A glutamate on a loop stood out at the target's binding site, a negative charge beside a largely nonpolar helical surface. The target was a winged helix DNA-binding domain-containing protein from Actinomycetes, and its partner was an 83-residue minibinder.

Target sequence: MNLDPLIHAPTRLAIVSLLAAVDEAEFAFVRDQLEISDSVLSKHIGTLEAAHYVEVRKGHVGKRPRTWLKLTQHGHVAFTSYVDTLRGILNRPLG

Starting binder sequence: MMTKRELQEKTLRLFRSAMKALSRAGPDFTGALPTQLIIRYYFALAAEEIGKPNPDIAETEAVAEELEEAIAELEEALDEADN

Predicted structure:
Amino acid sequence: MNLDPLIHAPTRLAIVSLLAAVDEAEFAFVRDQLEISDSVLSKHIGTLEAAHYVEVRKGHVGKRPRTWLKLTQHGHVAFTSYVDTLRGILNRPLG
Amino acid sequence: MMTKRELQEKTLRLFRSAMKALSRAGPDFTGALPTQLIIRYYFALAAEEIGKPNPDIAETEAVAEELEEAIAELEEALDEADN
Repeated sequence: MNLDPLIHAPTRLAIVSLLAAVDEAEFAFVRDQLEISDSVLSKHIGTLEAAHYVEVRKGHVGKRPRTWLKLTQHGHVAFTSYVDTLRGILNRPLG
Repeated sequence: MMTKRELQEKTLRLFRSAMKALSRAGPDFTGALPTQLIIRYYFALAAEEIGKPNPDIAETEAVAEELEEAIAELEEALDEADN
């Protein structure tokens, strides 16, 4: 039980992993790459934002509203800790 | 040997496949549990590496291959459980 449940959930792991790979990603890009609905992505972003793992920036491109997503510093640390925990679990000698 | 662009595209497809397979398994499925953890680990490793300015392409390709194999193993276990 030392795996962060906010990150361990498959959809949130996918979101956090994708955001760790880039500096910033548009909401629509993340939605389309993961092939999930607006409502599913919005729900998980809300959960991650409430934990201070993800930062949401709103703006416009022309007349169209746009939303950008980025891991916070805290989110990057949490993700790195999650990976390190997995590495520890998987590298243990088998009995 | 894949180009960086080709590897990035494959990695994104694998992210989708991994997310879907893990979601299909759910919190109560214990089949292939080590494989489920391996998927998460290689998923995260590939993400970290592909985001670097100068990713190690060979290492990332090897991680993606391990991820692809692990996803297939989980999908097979899920198919068997459904039958």

Nothing here was measured; every structure and every effect on binding was predicted by computation.

That glutamate, target Glu35, formed salt bridges with Arg16 and Lys20 on the binder's first helix, while binder Met19 and Leu22 lay against the target nearby. From the binder's second helix, Arg40 hydrogen-bonded to target His8, and Tyr41 rested on target Val83, Leu86, Arg87 and Leu90. Each mutant was compared with the reference, meaning the best design up to that point, initially the starting binder.

## Mutant 1: Met19→Leu and Gly51→Gln

With Met19→Leu and Gly51→Gln, predicted affinity fell sharply. On the first helix, methionine had reached target Thr11, Ala14 and Leu34, whereas the shorter, branched leucine met Pro10 and Thr11. On the second, Gln51 gained packing against target Ala21 and Val22 and a hydrogen bond to the Leu18 backbone, but binder Lys20 lost its salt bridge. The blame could not be divided, and neither substitution was kept.

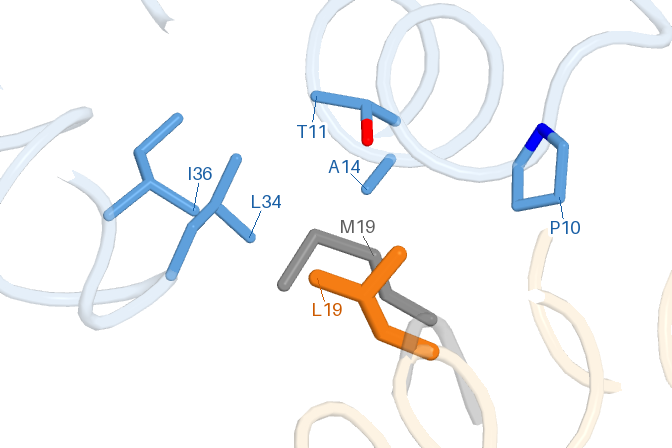
Met19→Leu, with the old side chain gray, the new one orange, and target Pro10, Thr11, Ala14, Leu34 and Ile36 blue. These views use one predicted model apiece and draw its polar contacts as dashes; the text counts only contacts that most of the models share.

## Mutant 2: Met19→Leu and Leu37→Ile

Met19→Leu with Leu37→Ile was expected to weaken binding. Leu19 again gave up target Ala14 and Leu34, while Ile37, on the second helix, kept target Leu86 and added Leu90. Suspicion fell on the substitution shared with the previous mutant, though neither pair isolated it. The reference stood.

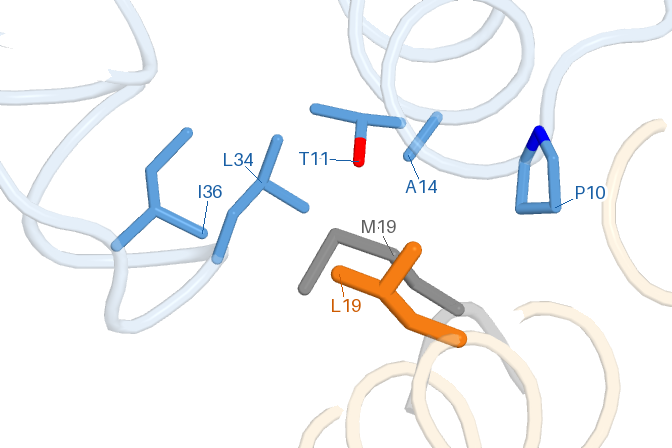
Met19→Leu among target Pro10, Thr11, Ala14 and Leu34.

## Mutant 3: Ser23→Asn

Ser23→Asn improved modelled binding over the reference. Serine, on the first helix, had only grazed target Pro10 and Thr11. Asparagine packed against the proline and hydrogen-bonded to the threonine, probably because its longer side chain brought a polar group within reach. This mutant became the reference.

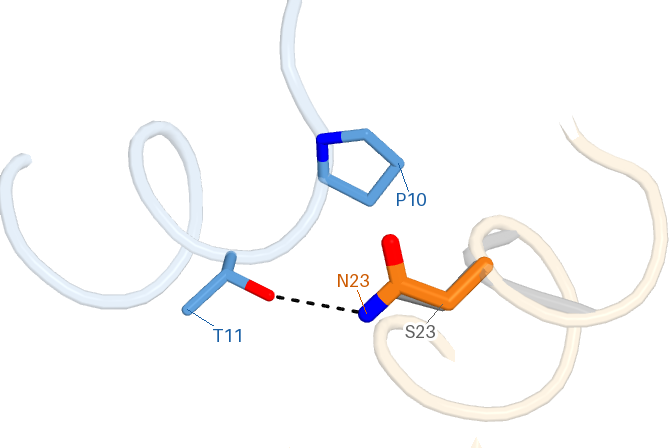
Ser23→Asn beside target Pro10 and Thr11.

## Mutant 4: Arg40→Lys

Introduced into this binder, Arg40→Lys was a predicted setback. Lysine preserved the charge at this second-helix position, the hydrogen bonding to target His8 and the packing against His8 and Leu13. The contacts therefore did not explain the loss, although arginine's broad, flat tip may have fitted better. Arg40 stayed.

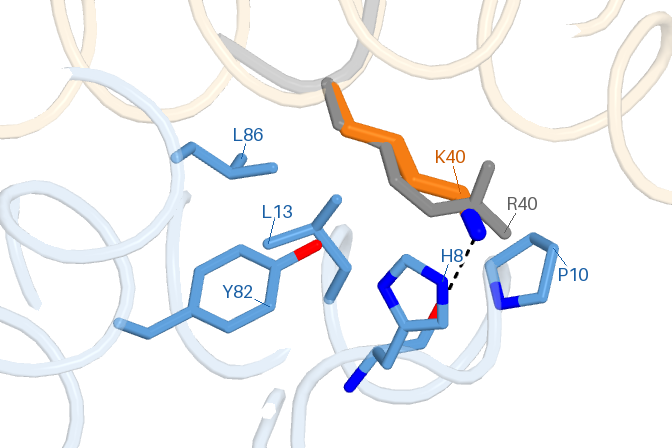
Arg40→Lys with target His8, Pro10, Leu13, Tyr82 and Leu86.

## Mutant 5: Phe15→Ile and Ile38→Glu

Carrying Phe15→Ile and Ile38→Glu, the modelled complex appeared far more stable than the reference. Phenylalanine had found no steady partner from the first helix, but isoleucine settled against target Ala14 and Ser17. Glu38, on the second helix, touched target Leu90 as its predecessor had.

Toward the start of the first helix, binder Gln8 gained a hydrogen bond to the target Ala21 backbone, and binder Leu12 met target Leu18 and Phe29, while binder Arg16 and Arg40 lost some contact. A smaller residue at 15 may have let the helix sit closer, but the gain belonged to the pair. Both substitutions joined Asn23 in the new reference.

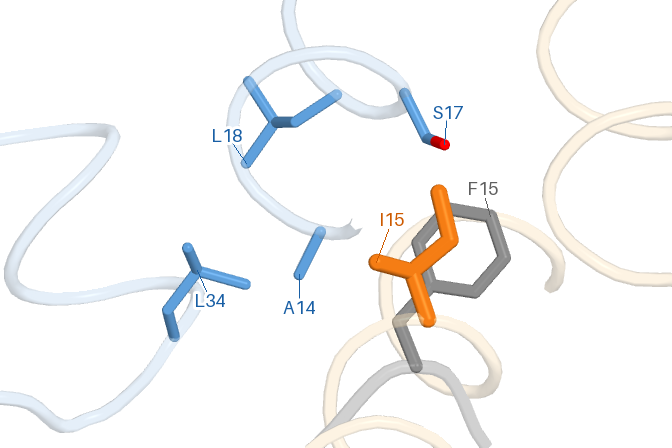
Phe15→Ile near target Ala14, Ser17, Leu18 and Leu34.

## Mutant 6: Ala44→Tyr and Ala47→Ser

For Ala44→Tyr with Ala47→Ser, computed affinity went down. On the second helix, Tyr44 kept target Phe79 and added Val83, while Ser47 stayed against target Ser17. Binder Gln8 and Leu12, however, lost their new contacts. Extra bulk on one helix may have shifted the other, and both alanines were retained.

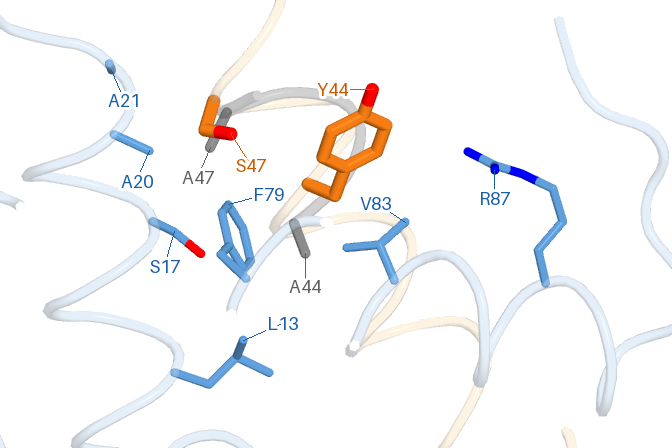
Ala44→Tyr and Ala47→Ser with target Ser17, Phe79, Val83 and their neighbors.

## Mutant 7: Met19→Leu

Met19→Leu alone was expected to weaken binding greatly. Leucine once more traded target Ala14 and Leu34 for Pro10, and binder Gln8 and Leu12 lost their recent gains. This time the substitution was isolated, suggesting that methionine's long, flexible chain spanned a nonpolar patch that leucine, although also hydrophobic, could not. Met19 stayed.

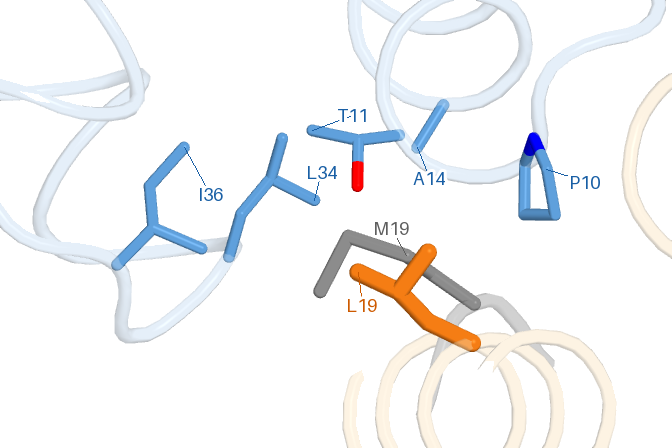
Met19→Leu beside target Pro10, Thr11, Ala14 and Leu34.

## Mutant 8: Gln8→Arg

With Gln8→Arg, predicted binding deteriorated relative to the reference. Glutamine had hydrogen-bonded to the target Ala21 backbone, whereas arginine made no lasting contact, and binder Leu12 slipped off target Phe29. Arginine can also donate hydrogen bonds, so its length or charge was the likelier problem. Gln8 was kept.

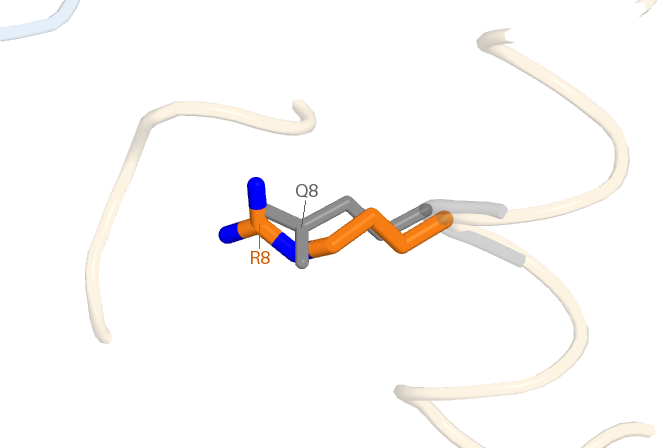
Gln8→Arg, with the old binder laid onto the new pose and no target residue close enough to draw.

## Mutant 9: Ala47→Tyr

In this binder, Ala47→Tyr was a setback for computed binding. The ring kept alanine's contact with target Ser17 and extended to Leu18, but binder Leu12 lost target Leu18 and Phe29, and binder Gln8 lost its hydrogen bond. Tyrosine perhaps crowded the first helix. New contacts with target Arg92 elsewhere did not rescue the mutant, which was set aside.

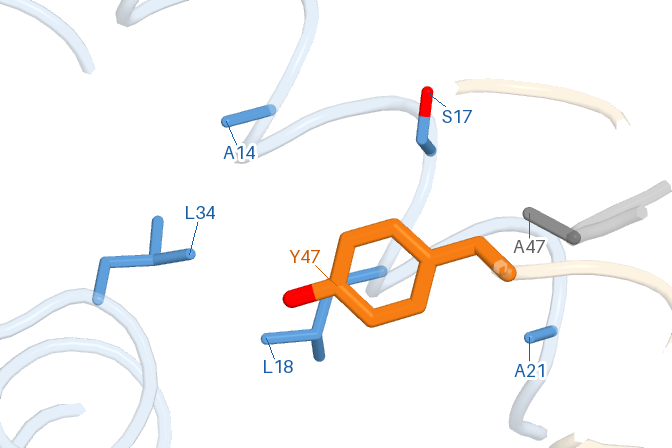
Ala47→Tyr among target Ala14, Ser17, Leu18, Ala21 and Leu34.

## Mutant 10: Pro34→Val and Ala44→Pro

Bearing Pro34→Val and Ala44→Pro, the predicted complex looked less stable than the reference. Position 34, on the second helix, only brushed target Leu90 in either form. Pro44 added target Val83 to Phe79, but binder Gln8 and Leu12 again lost contacts. Proline lacks the backbone hydrogen that a helix uses for bonding, so distortion was plausible, though not separately tested. Neither substitution advanced.

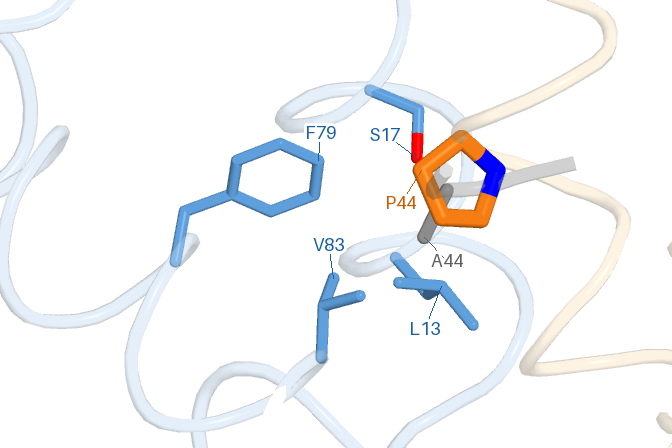
Ala44→Pro with target Leu13, Ser17, Phe79 and Val83.

## Mutant 11: Glu38→Ala

Glu38→Ala lowered predicted affinity. Both side chains touched target Leu90, so local contacts offered little explanation. Binder Gln8 and Leu12 loosened here too, as they had after quite different substitutions, which suggested an easily disturbed edge of the interface. Glu38 remained.

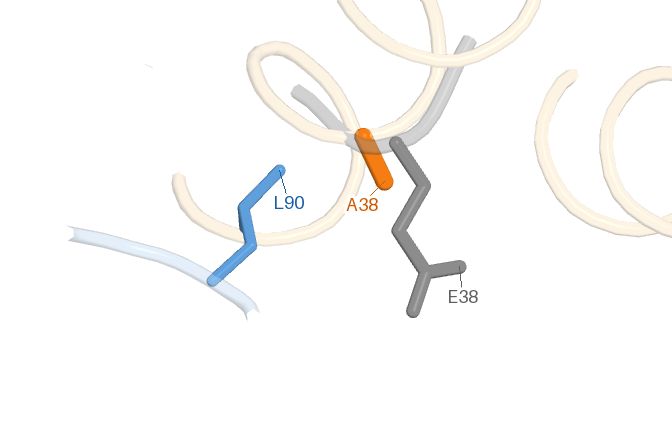
Glu38→Ala next to target Leu90.

## Mutant 12: Ala44→Gln

Ala44→Gln was expected to reduce binding. Glutamine left target Phe79 for Leu13 and Val83, placing a polar amide in nonpolar surroundings. Binder Leu37 and Glu38 gained contacts, while Gln8 and Leu12 lost some. Together with the tyrosine and proline mutants, this suggested that position 44 suited a small, helix-friendly residue, and alanine stayed.

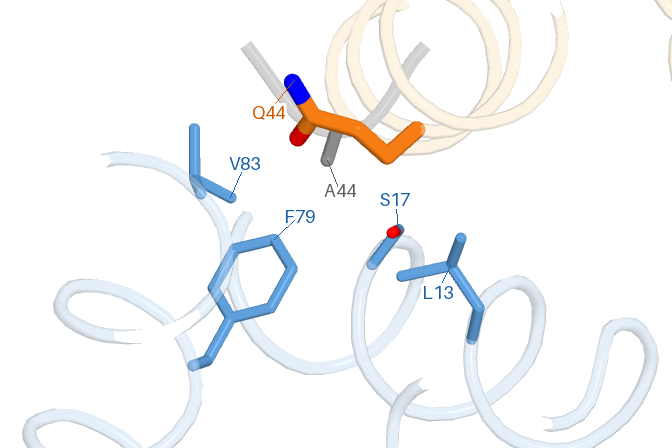
Ala44→Gln near target Leu13, Ser17, Phe79 and Val83.

## Mutant 13: Ile15→Ser

With Ile15→Ser, modelled binding fell far below that of the reference. Serine lost isoleucine's hold on target Ala14 and Ser17, and binder Gln8, Leu12 and Lys20 also shed contacts. Since neither small, polar serine nor bulky phenylalanine had engaged this surface, it seemed to need a medium-sized nonpolar side chain. Ile15 was retained.

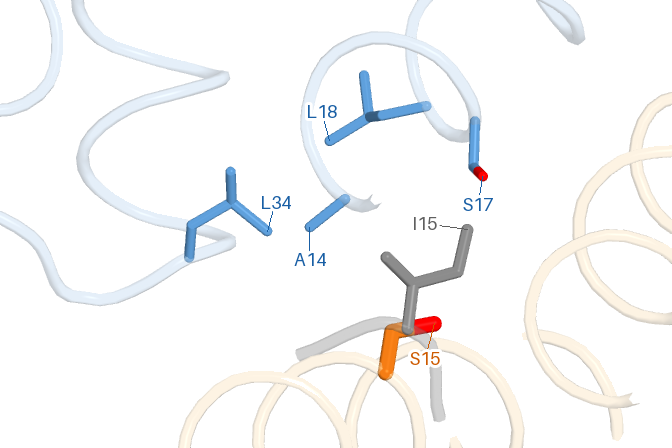
Ile15→Ser with target Ala14, Ser17, Leu18 and Leu34.

## Mutant 14: Ile50→Glu

Placed in the reference, Ile50→Glu was a large predicted setback. Isoleucine, on the second helix, had rested against target Ala21. The mutant could not be positioned reliably on the target, so its contacts were unknown. A carboxylate would plausibly be a poor partner for alanine's methyl group, and Ile50 stayed.

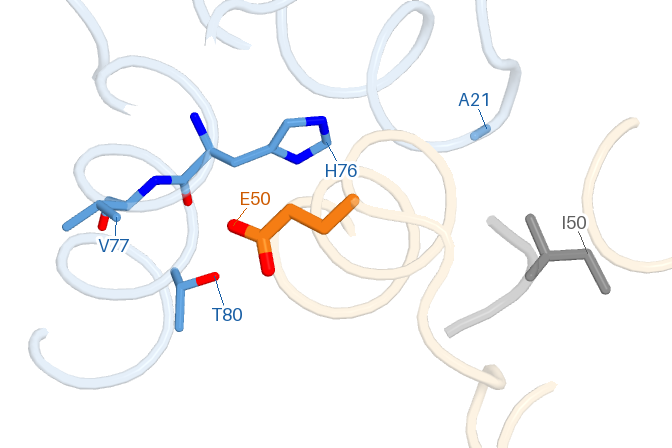
Ile50→Glu, with the mutant laid onto the earlier design's pose, near target Ala21, His76, Val77 and Thr80.

## Mutant 15: Arg13→Asn and Ile50→Tyr

Carrying Arg13→Asn and Ile50→Tyr, the computed complex appeared much less stable than the reference. Arg13, on the first helix, had only skimmed target Gln33, and asparagine found no steady partner. Tyr50 gave up target Ala21 and scarcely reached Phe29, while binder Gln8, Leu12 and Ile15 lost contacts. This fitted a preference for isoleucine at 50, although Asn13 may have contributed. Both substitutions were dropped.

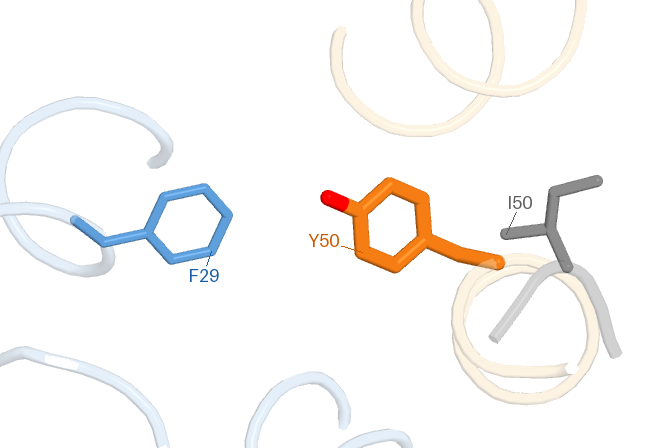
Ile50→Tyr near target Phe29, with the old binder laid onto the new pose.

## Mutant 16: Leu37→Phe and Arg40→Gln

For Leu37→Phe with Arg40→Gln, predicted affinity was about level. Where leucine had made only glancing contact in the reference, phenylalanine packed against target His8, Leu86 and Ile89. Gln40 kept the hydrogen bond to the target His8 backbone and the contact with Leu13, but no longer packed against the histidine. A gain may have offset a loss, or both substitutions may have been neutral. The reference was unchanged.

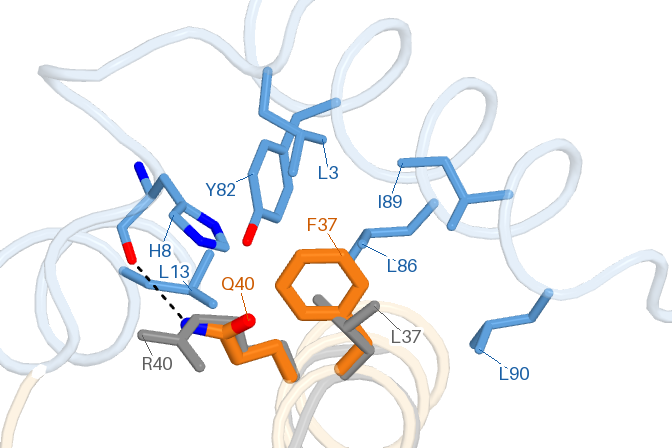
Leu37→Phe and Arg40→Gln with target His8, Leu13, Leu86, Ile89 and their neighbors.

## Mutant 17: Gln8→Lys and Leu37→Ala

Gln8→Lys with Leu37→Ala was expected to weaken binding severely. Lys8 lost the backbone hydrogen bond and merely brushed target Ala21 and Val22, while Ala37 hardly reached target Leu86 and Leu90. Binder Leu12 also left target Phe29. The lysine echoed the earlier arginine at position 8, but trimming position 37 could have added to the cost. Neither was kept.

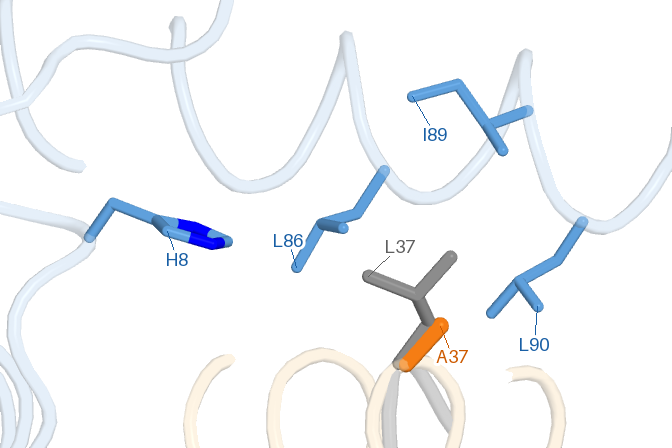
Leu37→Ala near target His8, Leu86, Ile89 and Leu90.

## Mutant 18: Leu37→Val and Arg40→Tyr

Leu37→Val with Arg40→Tyr left modelled binding poorer than in the reference. Val37 packed against target Ile89 and Leu90, and Tyr40 against target His8, Leu13 and Leu86. However, the hydrogen bond to the His8 backbone disappeared, and binder Gln8 and Leu12 lost contacts. Broader packing apparently did not repay those losses, and the reference stood.

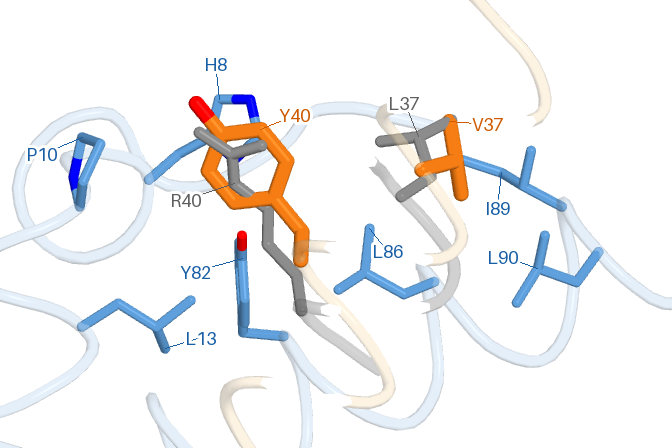
Leu37→Val and Arg40→Tyr among target His8, Leu13, Leu86, Ile89 and Leu90.

## What the target wanted

The best design was mutant 5, which carried Phe15→Ile, Ser23→Asn and Ile38→Glu. It was predicted to bind far better than the starting binder, and its interface was modelled with confidence.

Final binder sequence: MMTKRELQEKTLRLIRSAMKALNRAGPDFTGALPTQLEIRYYFALAAEEIGKPNPDIAETEAVAEELEEAIAELEEALDEADN

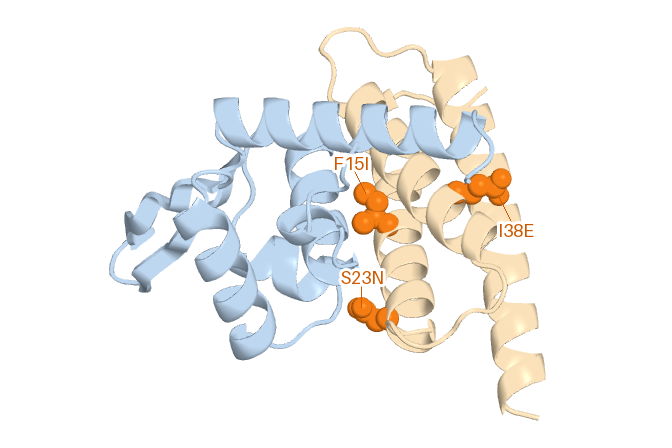
The whole final complex, with the target pale blue, the binder pale orange and the side chains that differ from the start as orange spheres.

On the binder's first helix, the predictions favored nonpolar side chains of a particular shape: isoleucine at 15 against target Ala14 and Ser17, and methionine at 19 spanning target Thr11, Ala14 and Leu34. They also favored neutral amides on either side, with Gln8 bonding to the target Ala21 backbone and Asn23 to target Thr11.

On the second helix, they favored alanine at 44 and 47, isoleucine at 50, glutamate over alanine at 38, and arginine over lysine at 40, although glutamine there was tolerated alongside Phe37. Binder Leu12, Leu22, Tyr41, Phe43 and Glu48 also carried the modelled interface, as did the salt bridges from Arg16 and Lys20 to target Glu35, but none of these residues was varied.

The predictions weighed against leucine at 19, serine at 15, a long positive side chain at 8, glutamate at 50 and added bulk at 44 or 47. Larger side chains often gained a local contact while the start of the first helix lost its grip, so the predictions favored a fit that kept both helices seated together.